Client: The target is the EthD domain-containing protein from Periconia: MSSSPTTPGLIITLLVKRKPNLTFNETYLHETHIPLVEKHWGPHGLINRTAARVLDETSEYAYSITMTWDSEEAWMKAAQDEEGMRSVREDVGGVTDGEVILIIGKVL

The starting nanobody is: EVQLVESGGGLVQAGGSLRLSCVASGISIRYRLLAWYRQPPGNERDWVATILDDKTEYADSVKGRFTVSRDNAKNTLYLQMNSLEPEDTATYYCWDAQSDIWGQGTLVTVSS

The predicted pose of the binder on its target:
């Protein structure tokens, strides 16, 4: 049986690197990108996503997005939806023109 | 720069076996989500198998016949294909989810 929504097994962290004149469109994120993510990955066990602006302006990173998943298996099934993966990844350009680093971690 | 290069494809009789290799450079394959896909002639690309850490998953059509594995020392992903059927004829691609990089593909033809 899959774990409950309050017992995540995997965390994916996206970090947006800081650069001069970085664009980050918060309206697009909330009104377009997040609904797209929910459409493709919600059925596969994505529990939560939280976006934050990094407060330390000297940090190498300007924004972070944390996604919690039911399990490693849930993320593996989401990844097999190649069209969904491509759609979400290609839509990132509507949110930001920055380099995005993806970090995958197993919940301890 | 991430690169993935598949090899090991070829012509094989039904019932036979092949092992495909995907050599990675620019990344360590350890702890990454990697997958095999295939594109049959004239058809769309289909998922075959995925590996993440010590977990593997397979499409129903290949379960029990195909095994995905990796050799971290050689930075290589493998697909062992047994009991091949003509329906397995396709170009096989490896894919790294984190970078969204695909290999060039290797053709497998299974003759009846």
């Amino acid at each position: 049986m899959s774990s409950s929504p309050t017992t995540p097994g995997l965390i994916i962290t996206l970090l947006v690197k800081r650069k001069p004149n970085l664009t980050f469109n918060e309206t697009y994120l909330h009104e377009t990108h997040i609904p797209l993510v929910e459409k493709h990955w919600g059925p596969h066990g994505l529990i939560n996503r939280t976006a934050a602006r990094v407060l330390d302006e000297t940090s190498e990173y300007a924004y972070s997005i944390t996604m919690t998943w039911d399990s490693e298996e849930a993320w593996m099934k989401a990844a097999q939806d190649e069209e969904g993966m491509r759609s979400v990844r290609e839509d990132v350009g509507g949110v930001t023109d920055g380099e995005v680093i993806l970090i995958i971690g197993k919940v301890l | 720069e991430v690169q993935l290069v598949e090899s090991g494809g070829g012509l094989v009789q039904a019932g036979g076996s092949l092992r495909l290799s995907c050599v990675a450079s620019g990344i360590s394959i350890r702890y990454r989500l990697l997958a095999w896909y295939r594109q049959p002639p004239g058809n769309e690309r289909d998922w075959v198998a995925t590996i993440l850490d010590d977990k593997t998953e397979y499409a129903d059509s290949v379960k029990g016949r195909f095994t995905v594995s990796r050799d971290n020392a050689k930075n290589t992903l493998y697909l062992q294909m047994n009991s091949l059927e003509p329906e397995d004829t396709a170009t096989y691609y490896c894919w790294d989810a984190q970078s969204d990089i695909w290999g060039q593909g290797t053709l497998v033809t299974v003759s009846s």

Consultant: All structures and binding outcomes here are computer predictions, not measurements.

Client: Numbering each chain sequentially, the first mutant is A97K, in the nanobody's CDR3. In which direction does it push predicted binding?

Consultant: The starting design has no reliable pose, so Ala97 has no assignable contacts. Lysine pushes predicted binding downward. The mutant also lacks a dependable pose, leaving the drop unexplained.

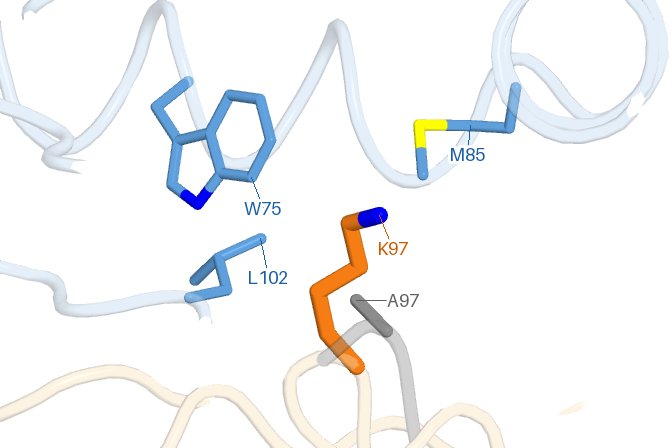
A97K near the target's Trp75, Met85 and Leu102, with the old side chain gray, the new one orange and target residues blue. Only one of the repeated predictions is pictured each time, with dashes for its possible hydrogen bonds; the text follows the consensus of the predictions, so the two can differ.

Client: Should L52P, in CDR2, be considered a gain-of-binding variant?

Consultant: Leu52 likewise has no established partners. No, the mutant is predicted to lose binding, and its placement stays uncertain. Proline restricts the backbone and may distort the loop.

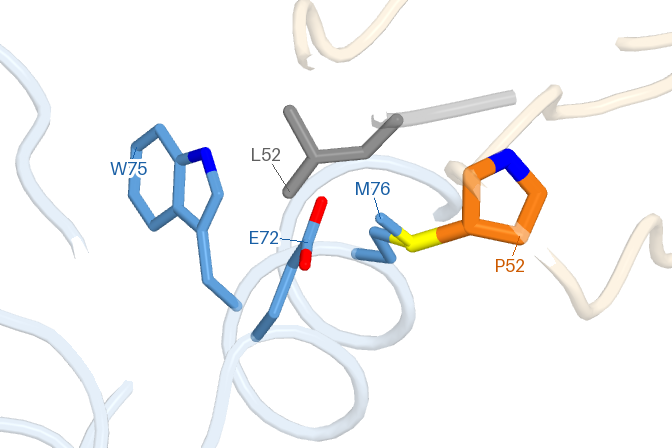
L52P with the target's Glu72, Trp75 and Met76.

Client: If T50W were made in CDR2, would you expect a stronger or weaker binder?

Consultant: What Thr50 touches is unknown at this stage. Weaker, by prediction, again without a trustworthy pose. Tryptophan may simply be too bulky here.

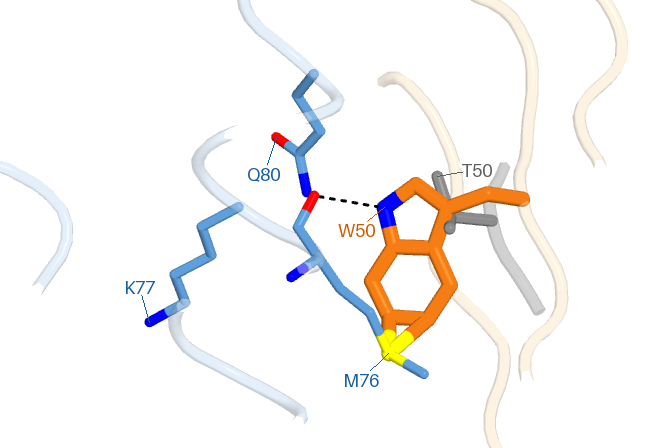
T50W with the target's Met76, Lys77 and Gln80.

Client: Compared with the parent sequence, does L52D have improved binding?

Consultant: This replaces the same unplaced leucine with a short, charged side chain. No, predicted binding declines, and no firm pose shows why.

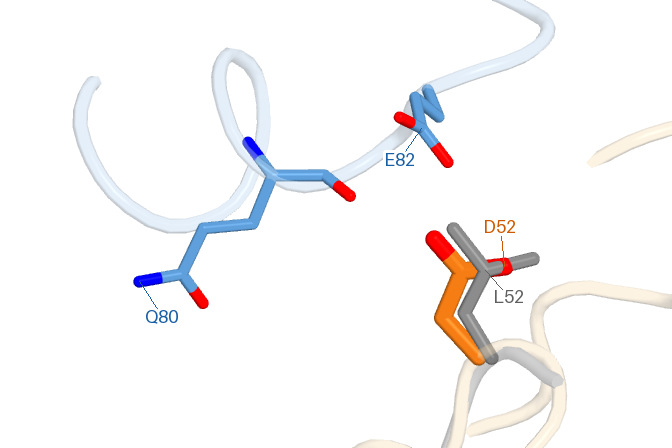
L52D with the target's Gln80 and Glu82, the old binder overlaid on the new pose.

Client: Is the effect of D53H+K55Y on predicted affinity positive, negative or null?

Consultant: Both are charged CDR2 residues without defined contacts. The predicted effect is negative. The complex remains unresolved, and this pair cannot tell us which substitution is responsible.

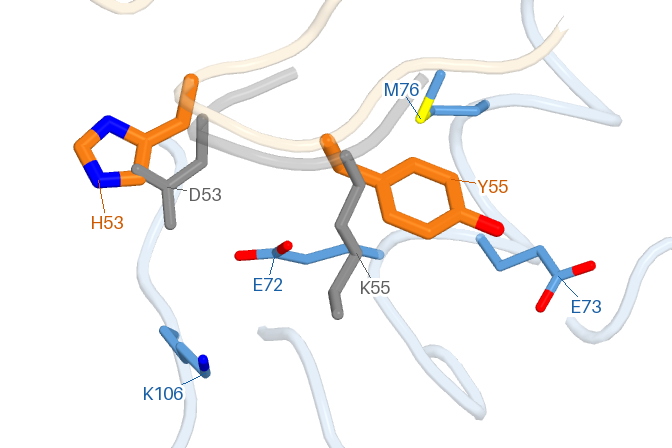
D53H+K55Y with the target's Glu72, Glu73, Met76 and Lys106.

Client: Which way does L33K, in CDR1, move binding?

Consultant: Leu33 has no identifiable partner in the starting design. Downward, in the prediction. A charge replaces a hydrophobic side chain, but with no credible pose I cannot tie the loss to a contact.

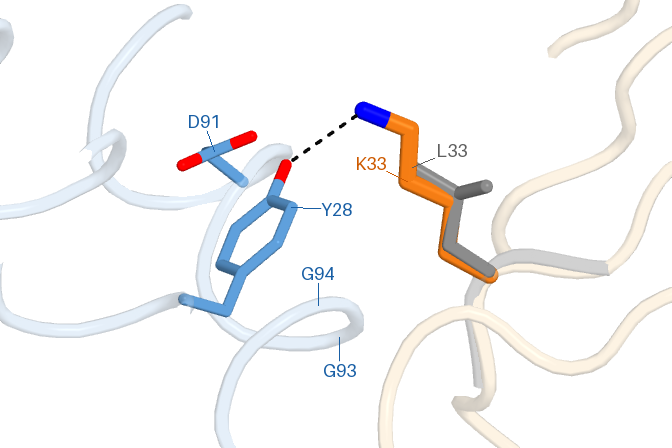
L33K with the target's Tyr28, Asp91, Gly93 and Gly94, the old binder overlaid on the new pose.

Client: Does K55G+D100E count as a gain-of-binding variant?

Consultant: Neither Lys55 in CDR2 nor Asp100 in CDR3 can be placed against the target yet. No, predicted binding falls. The pose is still uncertain, and the two effects cannot be separated.

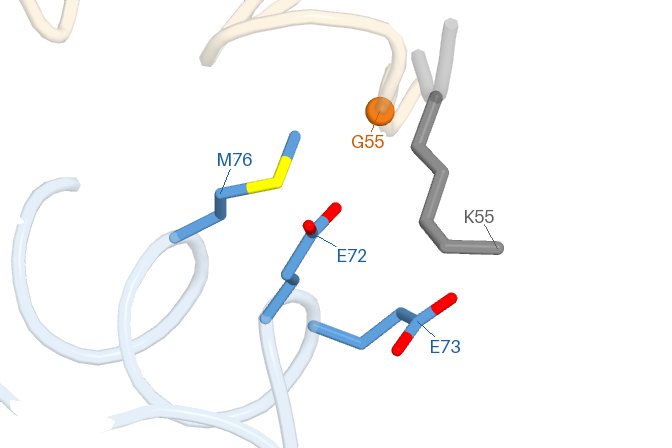
K55G with the target's Glu72, Glu73 and Met76.

Client: Would E57Y, in CDR2, make a stronger or weaker binder?

Consultant: Glu57's contacts are undetermined. The prediction is weaker. The aromatic ring brings no settled pose, so the cause is unclear.

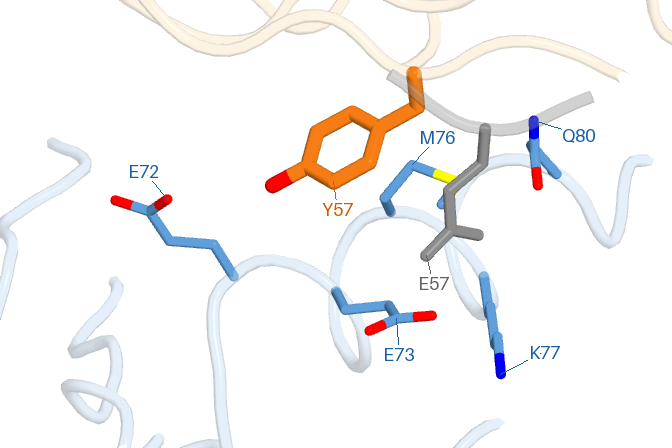
E57Y with the target's Glu72, Glu73, Met76, Lys77 and Gln80.

Client: Does K55Y alone improve on the parent sequence?

Consultant: Lys55 still has no assigned partners. No, predicted binding declines, with no reliable pose to explain it. The tyrosine is therefore unfavorable even without D53H.

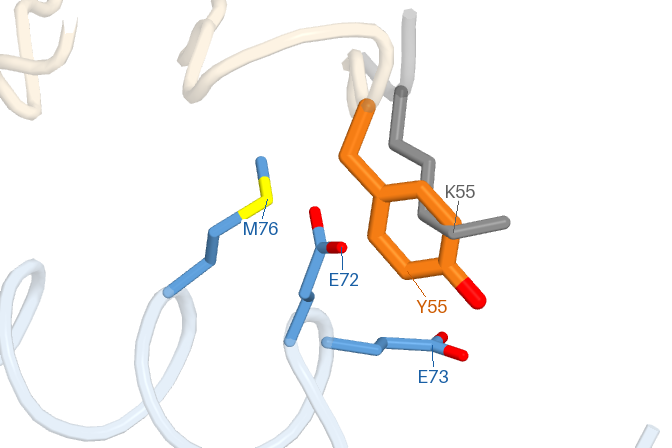
K55Y with the target's Glu72, Glu73 and Met76.

Client: What is the effect of K55T+E57D on affinity?

Consultant: Both residues start without defined contacts. The predicted effect is essentially null, although contacts now emerge. The binder's Thr55 hydrogen-bonds to the target's Glu72 and rests against Glu73 and Met76, while its Asp57 forms a salt bridge with the target's Lys77. These apparently add little overall, so the starting design remains the parent sequence.

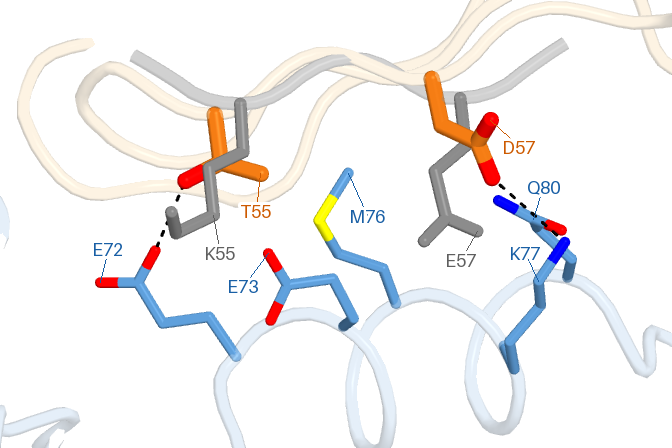
K55T+E57D with the target's Glu72, Glu73, Met76, Lys77 and Gln80.

Client: In which direction does A97L push binding?

Consultant: This returns to the small CDR3 alanine with no assignable contacts. Predicted binding goes sharply upward. Leu97 nestles against the target's Trp75, Ala79, Met85 and Leu102, and its backbone hydrogen-bonds to the target's Arg89. Leucine probably fills a hydrophobic patch that alanine is too small to cover and charged lysine suits poorly. This mutant becomes the parent sequence.

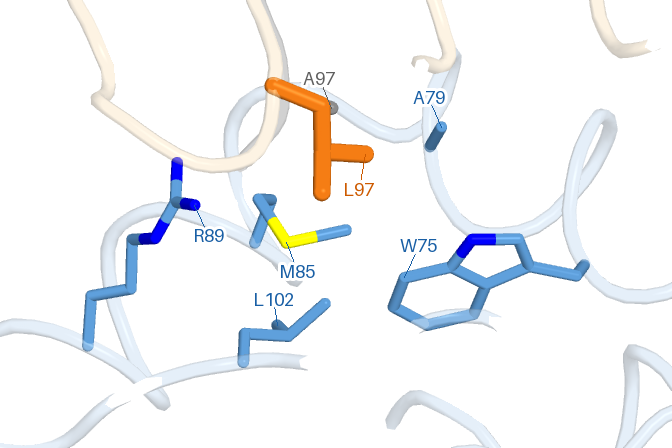
A97L with the target's Trp75, Ala79, Met85, Arg89 and Leu102.

Client: Should T50Y, on that background, be considered a gain-of-binding variant?

Consultant: Thr50 now lies against the target's Met76. No, it is predicted to lose a great deal of binding. Tyr50 instead touches the target's Ala79 and Gln80 and hydrogen-bonds to the Ala79 backbone, while the binder's Tyr37 gains contact with the target's Glu82. Despite these additions, the ring may force a poorer fit against the helix. Tryptophan's earlier decline also suggests limited room. Thr50 stays.

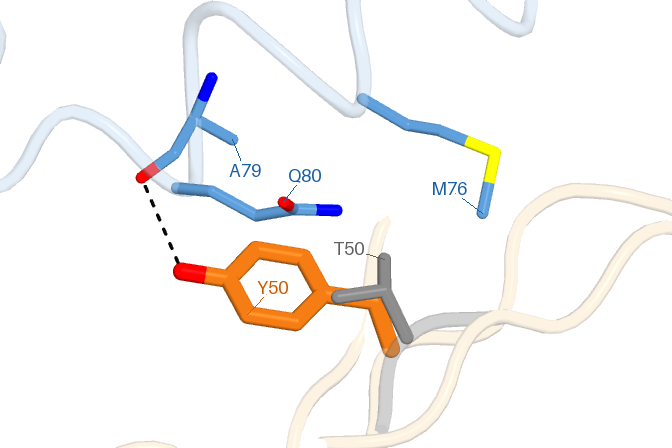
T50Y with the target's Met76, Ala79 and Gln80.

Client: If R32H+L33Q were made in CDR1, would the binder be stronger or weaker?

Consultant: Arg32 makes no persistent target contact, while Leu33 touches the target's Trp75, Met76 and Ala79. Stronger, by prediction. His32 also lacks a steady partner, and Gln33 both contacts and hydrogen-bonds to Trp75. Elsewhere, the binder's Leu52 loses the target's Glu72, Leu97 loses Ala79, and Gln98 loses its hydrogen bond to the target's Leu102 backbone.

Neutral glutamine may offer a polar interaction without the charge of the lysine tried earlier. The contacts do not fully explain the gain, though, and neither substitution is tested alone. Both enter the parent sequence.

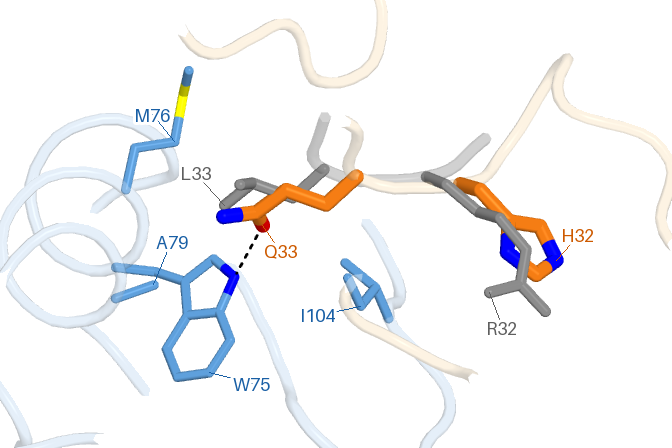
R32H+L33Q with the target's Trp75, Met76, Ala79 and Ile104.

Client: Compared with this parent sequence, does L52D improve binding?

Consultant: Here Leu52 sits against the target's Met76 and Ile104. No, predicted binding declines steeply, and the complex no longer has a dependable pose. Aspartate probably removes hydrophobic packing and puts a charge against a nonpolar surface. Leucine, also preferred over proline and aspartate in the starting design, is kept.

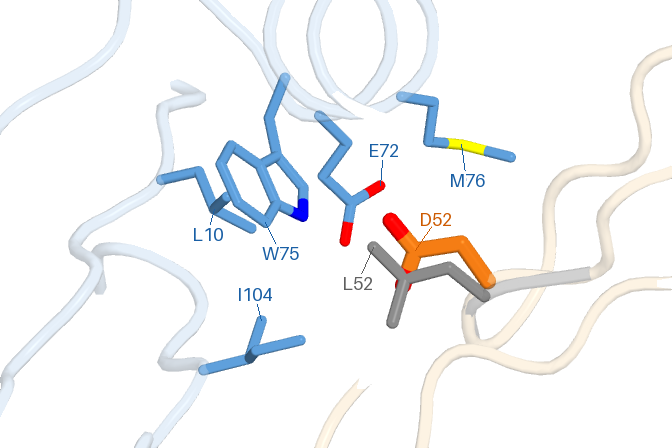
L52D with the target's Leu10, Glu72, Trp75, Met76 and Ile104, the mutant overlaid on the parent's pose.

Client: Is the effect of E57M on affinity positive, negative or null?

Consultant: Glu57 touches the target's Met76. The predicted effect is positive. Met57 keeps that contact and adds the target's Lys77. A flexible, nonpolar chain plausibly lies better along Met76 and the hydrocarbon part of the lysine. Shape may matter too, since rigid tyrosine fared worse than glutamate in the starting design. E57M joins the parent sequence.

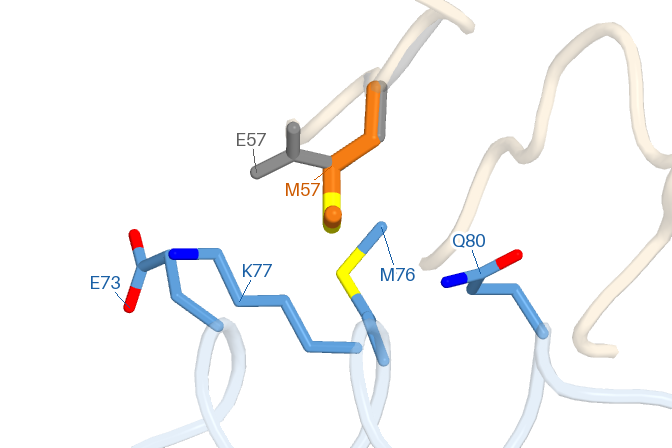
E57M with the target's Glu73, Met76, Lys77 and Gln80.

Client: In which direction does D54S, in CDR2, push binding?

Consultant: Asp54 sits close to the target's Glu72, another negative charge. Predicted binding stays about where it is. Ser54 removes that pairing but finds no lasting contact, suggesting the repulsion costs little. The parent sequence keeps Asp54.

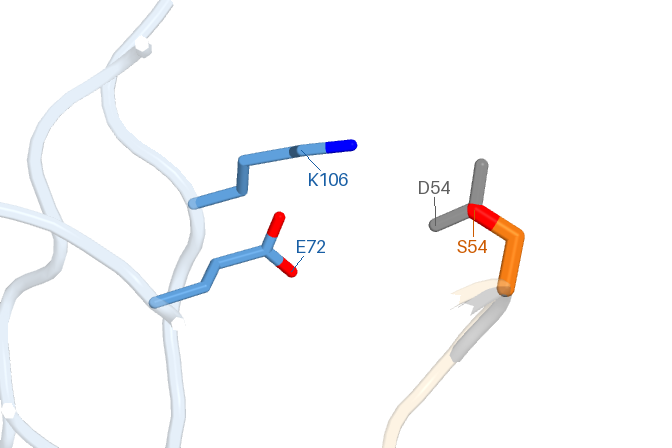
D54S with the target's Glu72 and Lys106.

Client: Which design is best overall?

Consultant: The one carrying R32H+L33Q+E57M+A97L. It is predicted to bind far better than the start, and its modelled interface is confident.

Its sequence is: EVQLVESGGGLVQAGGSLRLSCVASGISIRYHQLAWYRQPPGNERDWVATILDDKTMYADSVKGRFTVSRDNAKNTLYLQMNSLEPEDTATYYCWDLQSDIWGQGTLVTVSS

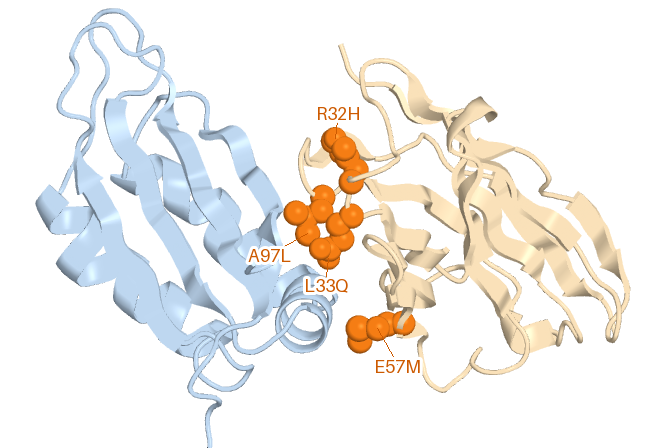
The whole final complex, with the target pale blue, the binder pale orange and side chains differing from the start as orange spheres.

Client: What does this target want from a binder?

Consultant: The predictions favor hydrophobic coverage of the helical surface around the target's Trp75 and Met76, and of the neighboring strand residues Leu102 and Ile104. The clearest preferences are leucine at binder position 97, against Trp75 and Leu102, and at 52, against Met76 and Ile104. Around Met76, they also favor compact threonine at 50 and flexible methionine at 57. Glutamine at 33 hydrogen-bonds to Trp75, though it is supported only together with His32.

Charged partners complete the modelled interface. The binder's Lys55 pairs with the target's Glu72 and Glu73, Asp53 with Lys106, Arg45 with Glu82, and Asp100 with Arg89. The binder's Tyr37 and Trp47 also meet the target's Gln80, Trp95 meets Met85, Gln98 meets Leu102 and Ile104, and Trp102 meets Glu82. Most of these are not tested individually.

The strongest predicted warnings are against aspartate at binder position 52 and a large aromatic ring at 50. Lysine at 33 or 97, proline at 52 and tyrosine at 55 or 57 are also disfavored, though only in the starting design with its uncertain pose.